The target is a C-type lectin domain-containing protein from Archelosauria, and the sequence used here may be a single domain of it. Its binding site is mostly strands and loops, and the binder is an antibody Fv.

Target sequence: SLLCCAEGWRPFQESCYYFSDDQMTWDKSQQNCSGMGSKLVVINTEAEQFKHERNGVILYIGLRAQKVGQWRWADQTPYNESAAFWRPGEPSNKPAEMCVVMHQKAGLHNWNDVPCMTSSYWICETAAETI

Starting design: VH: QVQLVQSGAEVKKPGASVKVSCKASGYSFIFRNIHWVRQAPGQGLEWMGRINPRTLETKYAPRLQDRVTMTRDTSTSTVYMELSSLRSEDTAVYYCARSDFSLGLAYWGQGTTVTVSS VL: DVVMTQSPLSLPVTLGQPASISCKSSQSVENQFGYNNLHWFQQRPGQSPRRLIYKASFRSSGVPDRFSGSGSGTDFTLKISRVEAEDVGVYYCMQDLQWPHTFGQGTRLEIK

Predicted structure:
């Protein structure tokens, strides 16, 4: 079967991805994704959704804490700590750092917790349509 | 391959306006910002502004903001930069360039020479 | 505006010898994640600019490894380990941390 995405979205496996070109807070990023019929990205495998393995690209993902250390995905996918890709020493679990960014870099472990008011680029994800 | 192809050279009189086009191909047009940078003869590069083709949000260099307007046409994947009230100092090569997230301007058009003379 | 100051403005170099170009910013261009929003461009005679180095030290795809960038905060350097004839042109640093984005004046590299 063929995967179909709307114009401007990048297909991968069973999903379509939109990479922002402007920076916003986590909440505004999620609002932008929702306005496009999508949600902030849920990471299941690191390498395939992000072809930019270049230092300095930082992107919000759909992971957010309800309480310190209690991480939840924006689409309600269960959080599995053993499948997470945190940078060494992360999450810091500081009370002000309830949102997660991904640092685009070679290597598997590139997540960092940050304040949700941090301005960052973001990635939206929605299901691809099969034809 | 990402390409930015600009309109041809223009000769204008002082006080007129010029509108330079930049046609994008090889990527999803509305999802990457387009910047404009100009270069006066024998001079360096001056950033003029940028447009987000999805939202139409613009940012302009303060010294040009009263005279520059950026627009786009999604049906032709084209961005336009219009500079009004032209002066001889506006004689330059005008480039469009596509952003690469926060990693600078990765792709550049071929440039459009605008000459302002009496 | 963040002022970007390059030195030297003219750089004659013997083929095969190293070259070094300085770029200083009037205020820090380091972002909140520790990356420097400082990029280097090369403009060969008669051509459009080409990105060489992004985020101070990372080479763009297809840029030879004889080009390297270093520095942080307000002081940055572009180095060419062995200058080749094809390296003739003007080199610009640019910051994109603050609006408006600003370029250095350019450094003209020539073979003497």

The site includes an acidic loop at D21 and D22, a patch around Y18 and M36, a loop from R54 to V57, and a largely nonpolar surface around I58 and H103. Target residues have no prefix, while H: and L: mark the binder's heavy and light chains, each numbered sequentially. All structures and effects on binding are computed from a model's view of the interface, not measured. Each mutant is built on and compared with the incumbent, the best design so far.

What does H:F101G do in CDR-H3? Predicted affinity is higher, and this mutant becomes the incumbent. The phenylalanine rested against F19, whereas the glycine backbone hydrogen-bonds to D21. H:F31 also gains a backbone hydrogen bond to Y18. Removing the ring may let the main chain settle closer to the acidic loop.

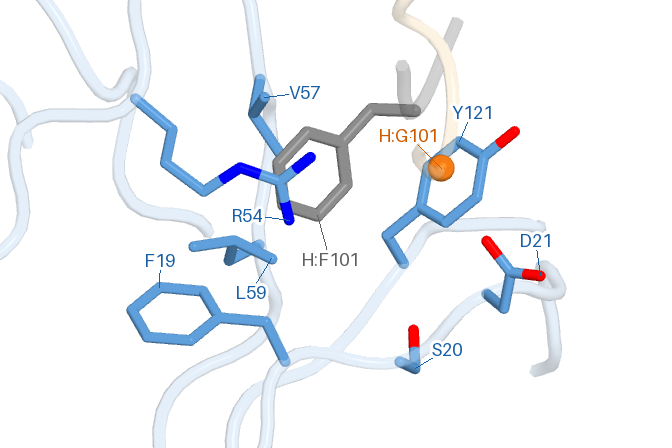
H:F101G is shown with the old side chain in gray, the new residue in orange, and target residues including F19, D21 and Y121 in blue. These views use one predicted model apiece and draw its polar contacts as dashes; the text follows the consensus of the predictions, so the two can differ.

How do L:F33M and L:Y54F fare together? The pair underperforms in silico. In CDR-L1, methionine keeps the ring's contacts with I58, H103 and V114 and reaches N112, but loses V101 and T118. The framework swap removes a glancing contact with N55. A flexible chain may cover this surface less well than a flat ring, though either swap could be responsible.

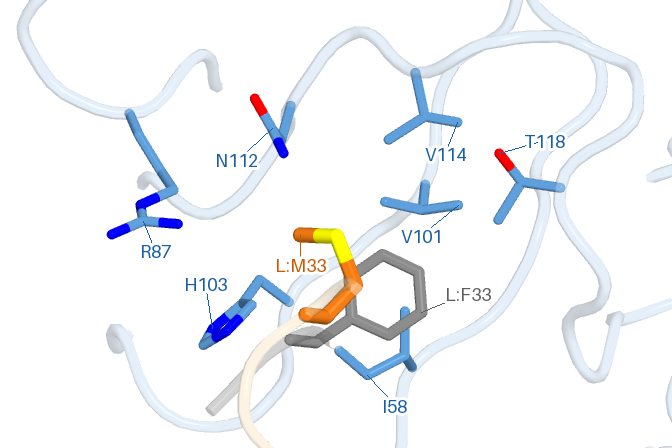
L:F33M is shown with target residues including I58, H103, N112 and T118.

What happens when H:F31E and H:N33Y both enter CDR-H1? Predicted affinity is far lower, and the binder cannot be placed reliably. H:F31 lay against Y18 and M36, and H:N33 hydrogen-bonded to D21 and D22. Burying a charge or crowding the acidic loop could each be costly, but their effects cannot be separated.

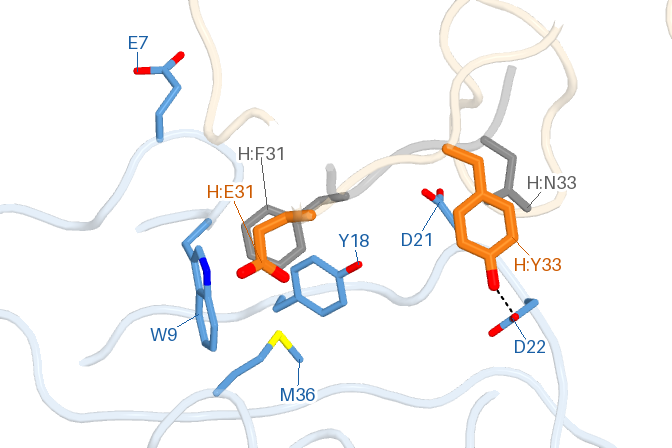
H:F31E and H:N33Y appear with the target's Y18, D21, D22 and M36.

Does H:Y27L, earlier in that loop, make a difference? Predicted affinity is about the same, so the incumbent stays. Tyrosine only grazed E7, and leucine makes no lasting contact, as suits a peripheral position. Elsewhere, H:R32 gains contact with Y18 and H:N52 loses its hydrogen bond to D22.

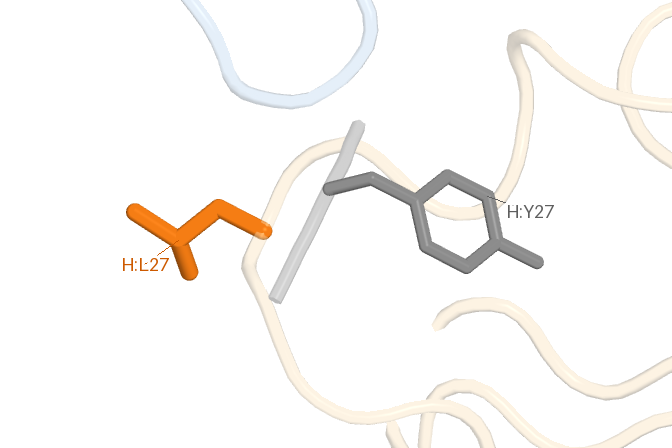
H:Y27L is shown with the old binder laid onto the new pose and no target residue close enough to draw.

What about L:F33H alone? This mutant underperforms in silico. Histidine still meets I58, V101, H103 and V114 but, like methionine, loses T118. The surface seems to prefer phenylalanine's broader, less polar ring.

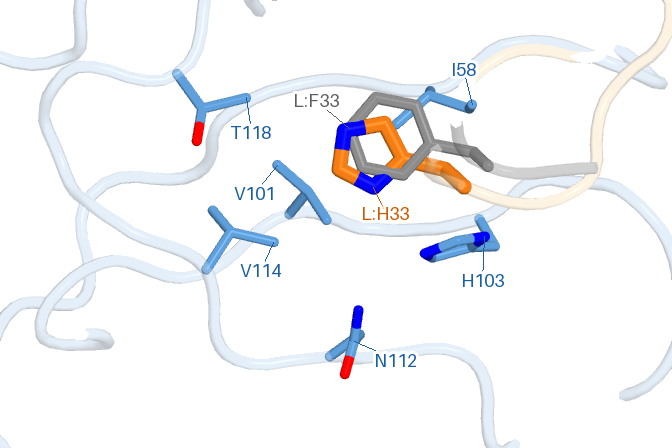
L:F33H is shown with the target's I58, V101, H103, V114 and T118.

How does the design respond to H:R32Q in CDR-H1? Predicted affinity is much lower, with no dependable model of the complex. Arginine formed a salt bridge with D21 and a hydrogen bond to the F19 backbone, despite lying near the target's positive R54. Shorter, neutral glutamine cannot supply that charge pairing, which probably explains the drop.

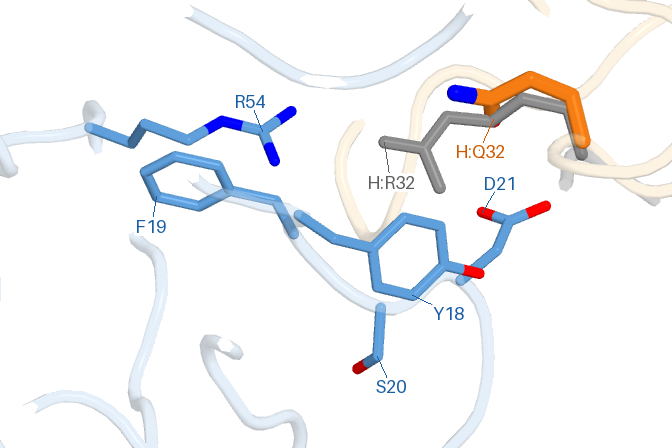
H:R32Q appears with the target's F19, D21 and R54.

What comes of combining H:S99D with L:Y54L? The mutant underperforms badly in silico, and its placement is uncertain. In CDR-H3, H:S99 hydrogen-bonded to D21, while L:Y54 only brushed N55. Repulsion between the new aspartate and D21 is plausible, although the framework swap may contribute.

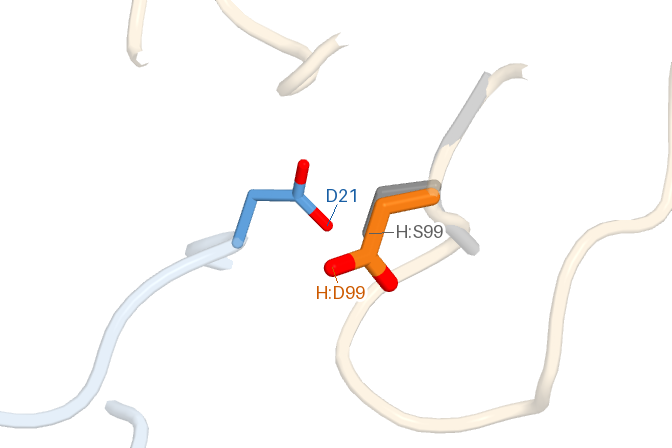
H:S99D is shown near the target's D21, with the mutant laid onto the earlier design's pose.

And H:R50Y together with L:F33W? Predicted affinity is far lower, and no trustworthy pose emerges. The CDR-H2 swap removes the arginine that formed a salt bridge with D22, while tryptophan may be too bulky for the surface around I58 and H103. Neither can be blamed individually.

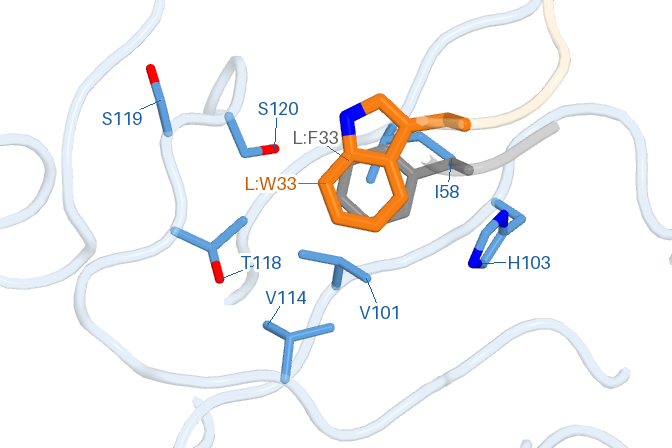
L:F33W is shown with target residues including I58, H103, V114 and T118.

Where do H:R32I and H:S102M leave the design? It underperforms by a wide margin in silico, leaving the new contacts unknown. Isoleucine, like glutamine, gives up the charge that paired with D21, which might be enough to explain the result. Methionine also adds bulk where the CDR-H3 serine sat against Y121.

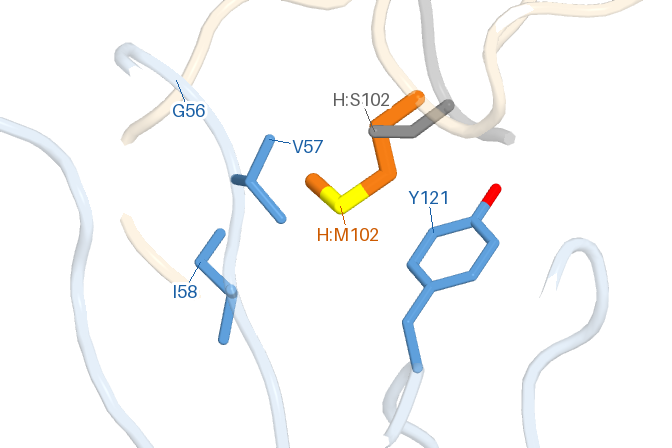
H:S102M appears with the target's G56, V57, I58 and Y121.

What is the effect of L:K55Q in CDR-L2? Predicted affinity is much lower, and the model finds no convincing arrangement. The lysine lay against G56 without forming a salt bridge, so its contacts do not explain a loss this large.

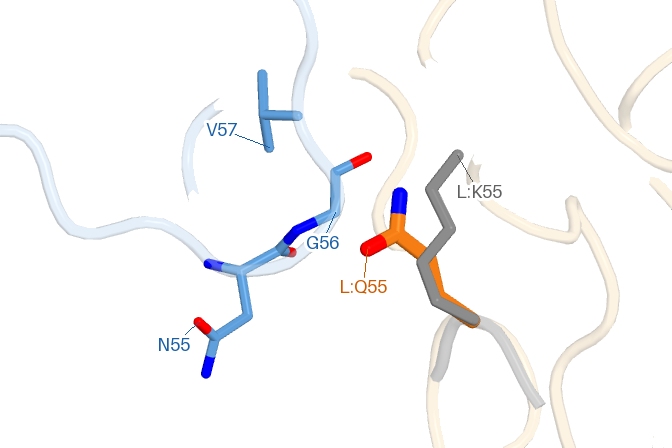
L:K55Q is shown by the target's N55, G56 and V57, with the mutant laid onto the earlier design's pose.

How does H:S102G compare? It strongly outperforms the incumbent in silico and is carried forward with H:F101G. Serine pressed against Y121, whereas glycine only skims D21, V57 and Y121. L:Y35 gains a hydrogen bond to H103, and H:L103 loses contact with V57. Glycine's small size and backbone freedom may let CDR-H3 fit with less strain.

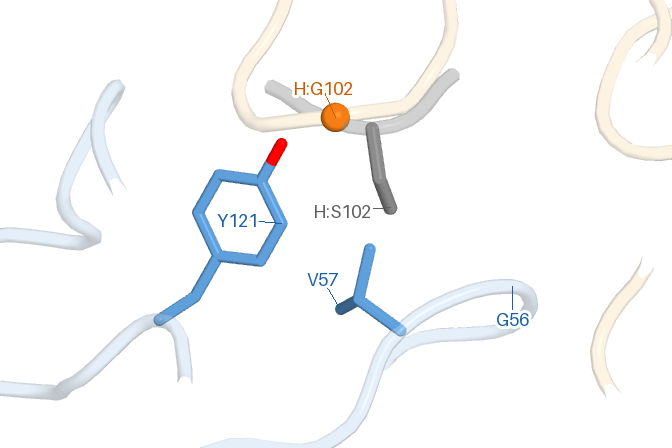
H:S102G is shown with the target's G56, V57 and Y121.

What does H:N33R bring to CDR-H1? Predicted affinity is lower. Arginine makes a salt bridge with D21 but gives up asparagine's hydrogen bond to D22. D22 also loses its salt bridge with H:R50 and its hydrogen bond with H:N52, and L:F33 parts from V114. The long side chain seems to disrupt a network worth more than the added charge pair.

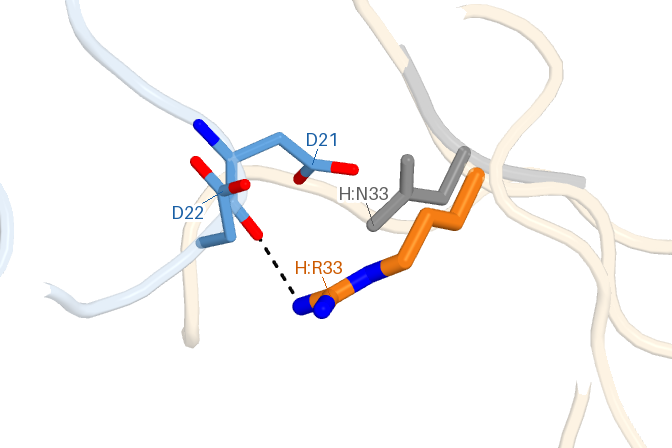
H:N33R appears beside the target's D21 and D22.

Does L:F58K in CDR-L2 shift the balance? It performs about equally in silico and is not kept. The ring's contact with N55 gives way to a faint one between lysine and Q104. H:D100 loses its salt bridge with R54 while H:F31 gains contact with G8 and W9, changes that may offset each other.

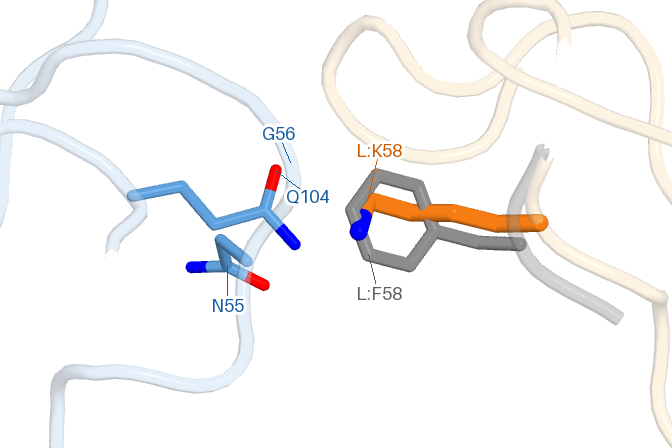
L:F58K is shown with the target's N55, G56 and Q104.

What follows from L:Y35T in CDR-L1? Predicted affinity is essentially unchanged, and the incumbent remains. Tyrosine touched I58 and hydrogen-bonded to H103 and the Q104 backbone, while threonine hardly reaches G56 and I58. L:K55 also loses a hydrogen bond to the G56 backbone, and H:L103 regains V57. The lost bonds may add little, perhaps because water can replace them.

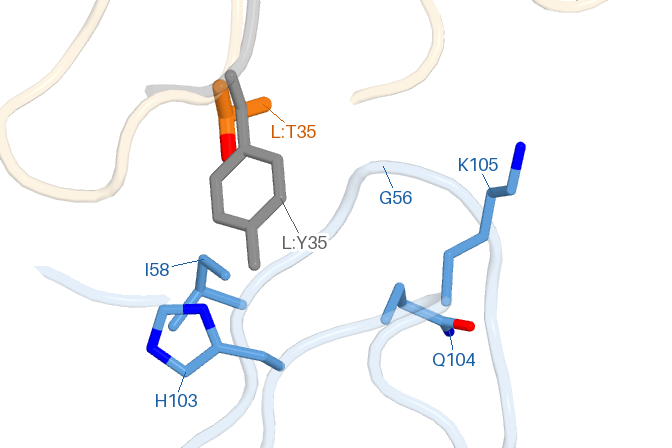
L:Y35T appears with the target's G56, I58, H103 and Q104.

How do H:S28A and L:S60A perform as a pair? They outperform the incumbent in silico, and both are kept. In CDR-H1, alanine stays against E7 without serine's hydrogen bond to its backbone, and H:F31 gains contact with G8. The CDR-L2 position has no stable target contact before or after. CDR-H1 may sit more snugly, but neither swap can be credited alone.

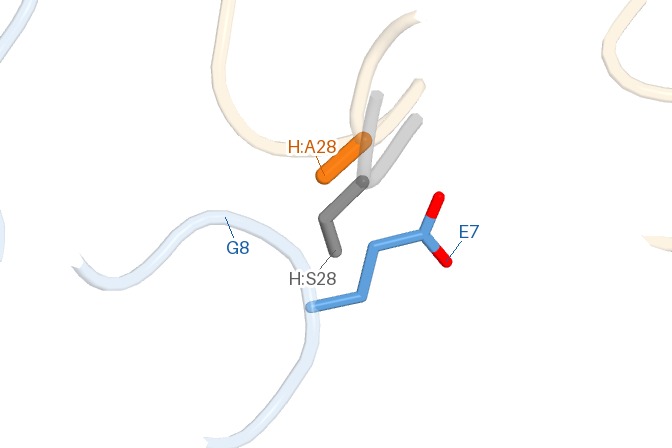
H:S28A is shown with the target's E7 and G8.

What does the added hydroxyl of H:F31Y do? Predicted affinity stays about level, so phenylalanine is retained. Tyrosine keeps the contacts with G8, Y18 and M36, and also touches and hydrogen-bonds to W9. The aromatic ring common to both probably does most of the work.

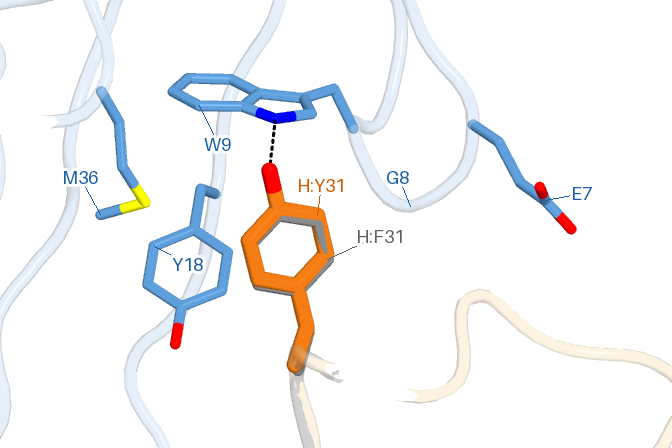
H:F31Y appears with the target's G8, W9, Y18 and M36.

The best design overall carries H:S28A, H:F101G, H:S102G and L:S60A. Its predicted affinity is far higher than that of the start, and its interface is modelled with confidence.

Final design: VH: QVQLVQSGAEVKKPGASVKVSCKASGYAFIFRNIHWVRQAPGQGLEWMGRINPRTLETKYAPRLQDRVTMTRDTSTSTVYMELSSLRSEDTAVYYCARSDGGLGLAYWGQGTTVTVSS VL: DVVMTQSPLSLPVTLGQPASISCKSSQSVENQFGYNNLHWFQQRPGQSPRRLIYKASFRASGVPDRFSGSGSGTDFTLKISRVEAEDVGVYYCMQDLQWPHTFGQGTRLEIK

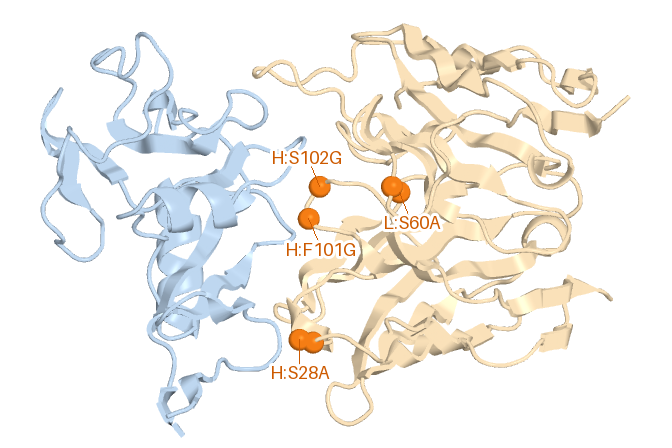
The whole final complex is shown with the target in pale blue, the binder in pale orange, and side chains that differ from the start as orange spheres.

The predictions favor a binder that surrounds D21 and D22 with well-placed positive and polar groups: arginines at H:R32 and H:R50, and compact hydrogen-bonding side chains at H:N33, H:N52 and H:S99. Single swaps support H:R32 and H:N33, while the case for the others rests on contacts or paired swaps. In CDR-H3 they favor H:G101 and H:G102, whose backbones bond to D21 and Y121 in the final model. On either side, they favor phenylalanine at L:F33 against I58, H103, V114 and T118, and phenylalanine or tyrosine at H:F31 against Y18 and M36. Lysine is preferred at L:K55, and H:A28 and L:A60 help as a pair.

H:Y27, L:Y35 and L:F58 each tolerate the swap tried. The predictions argue against removing the charge of H:R32 or L:K55, putting a long side chain at H:N33, or replacing L:F33. Less certainly, they also argue against adding acidic residues near D21 or the Y18 patch.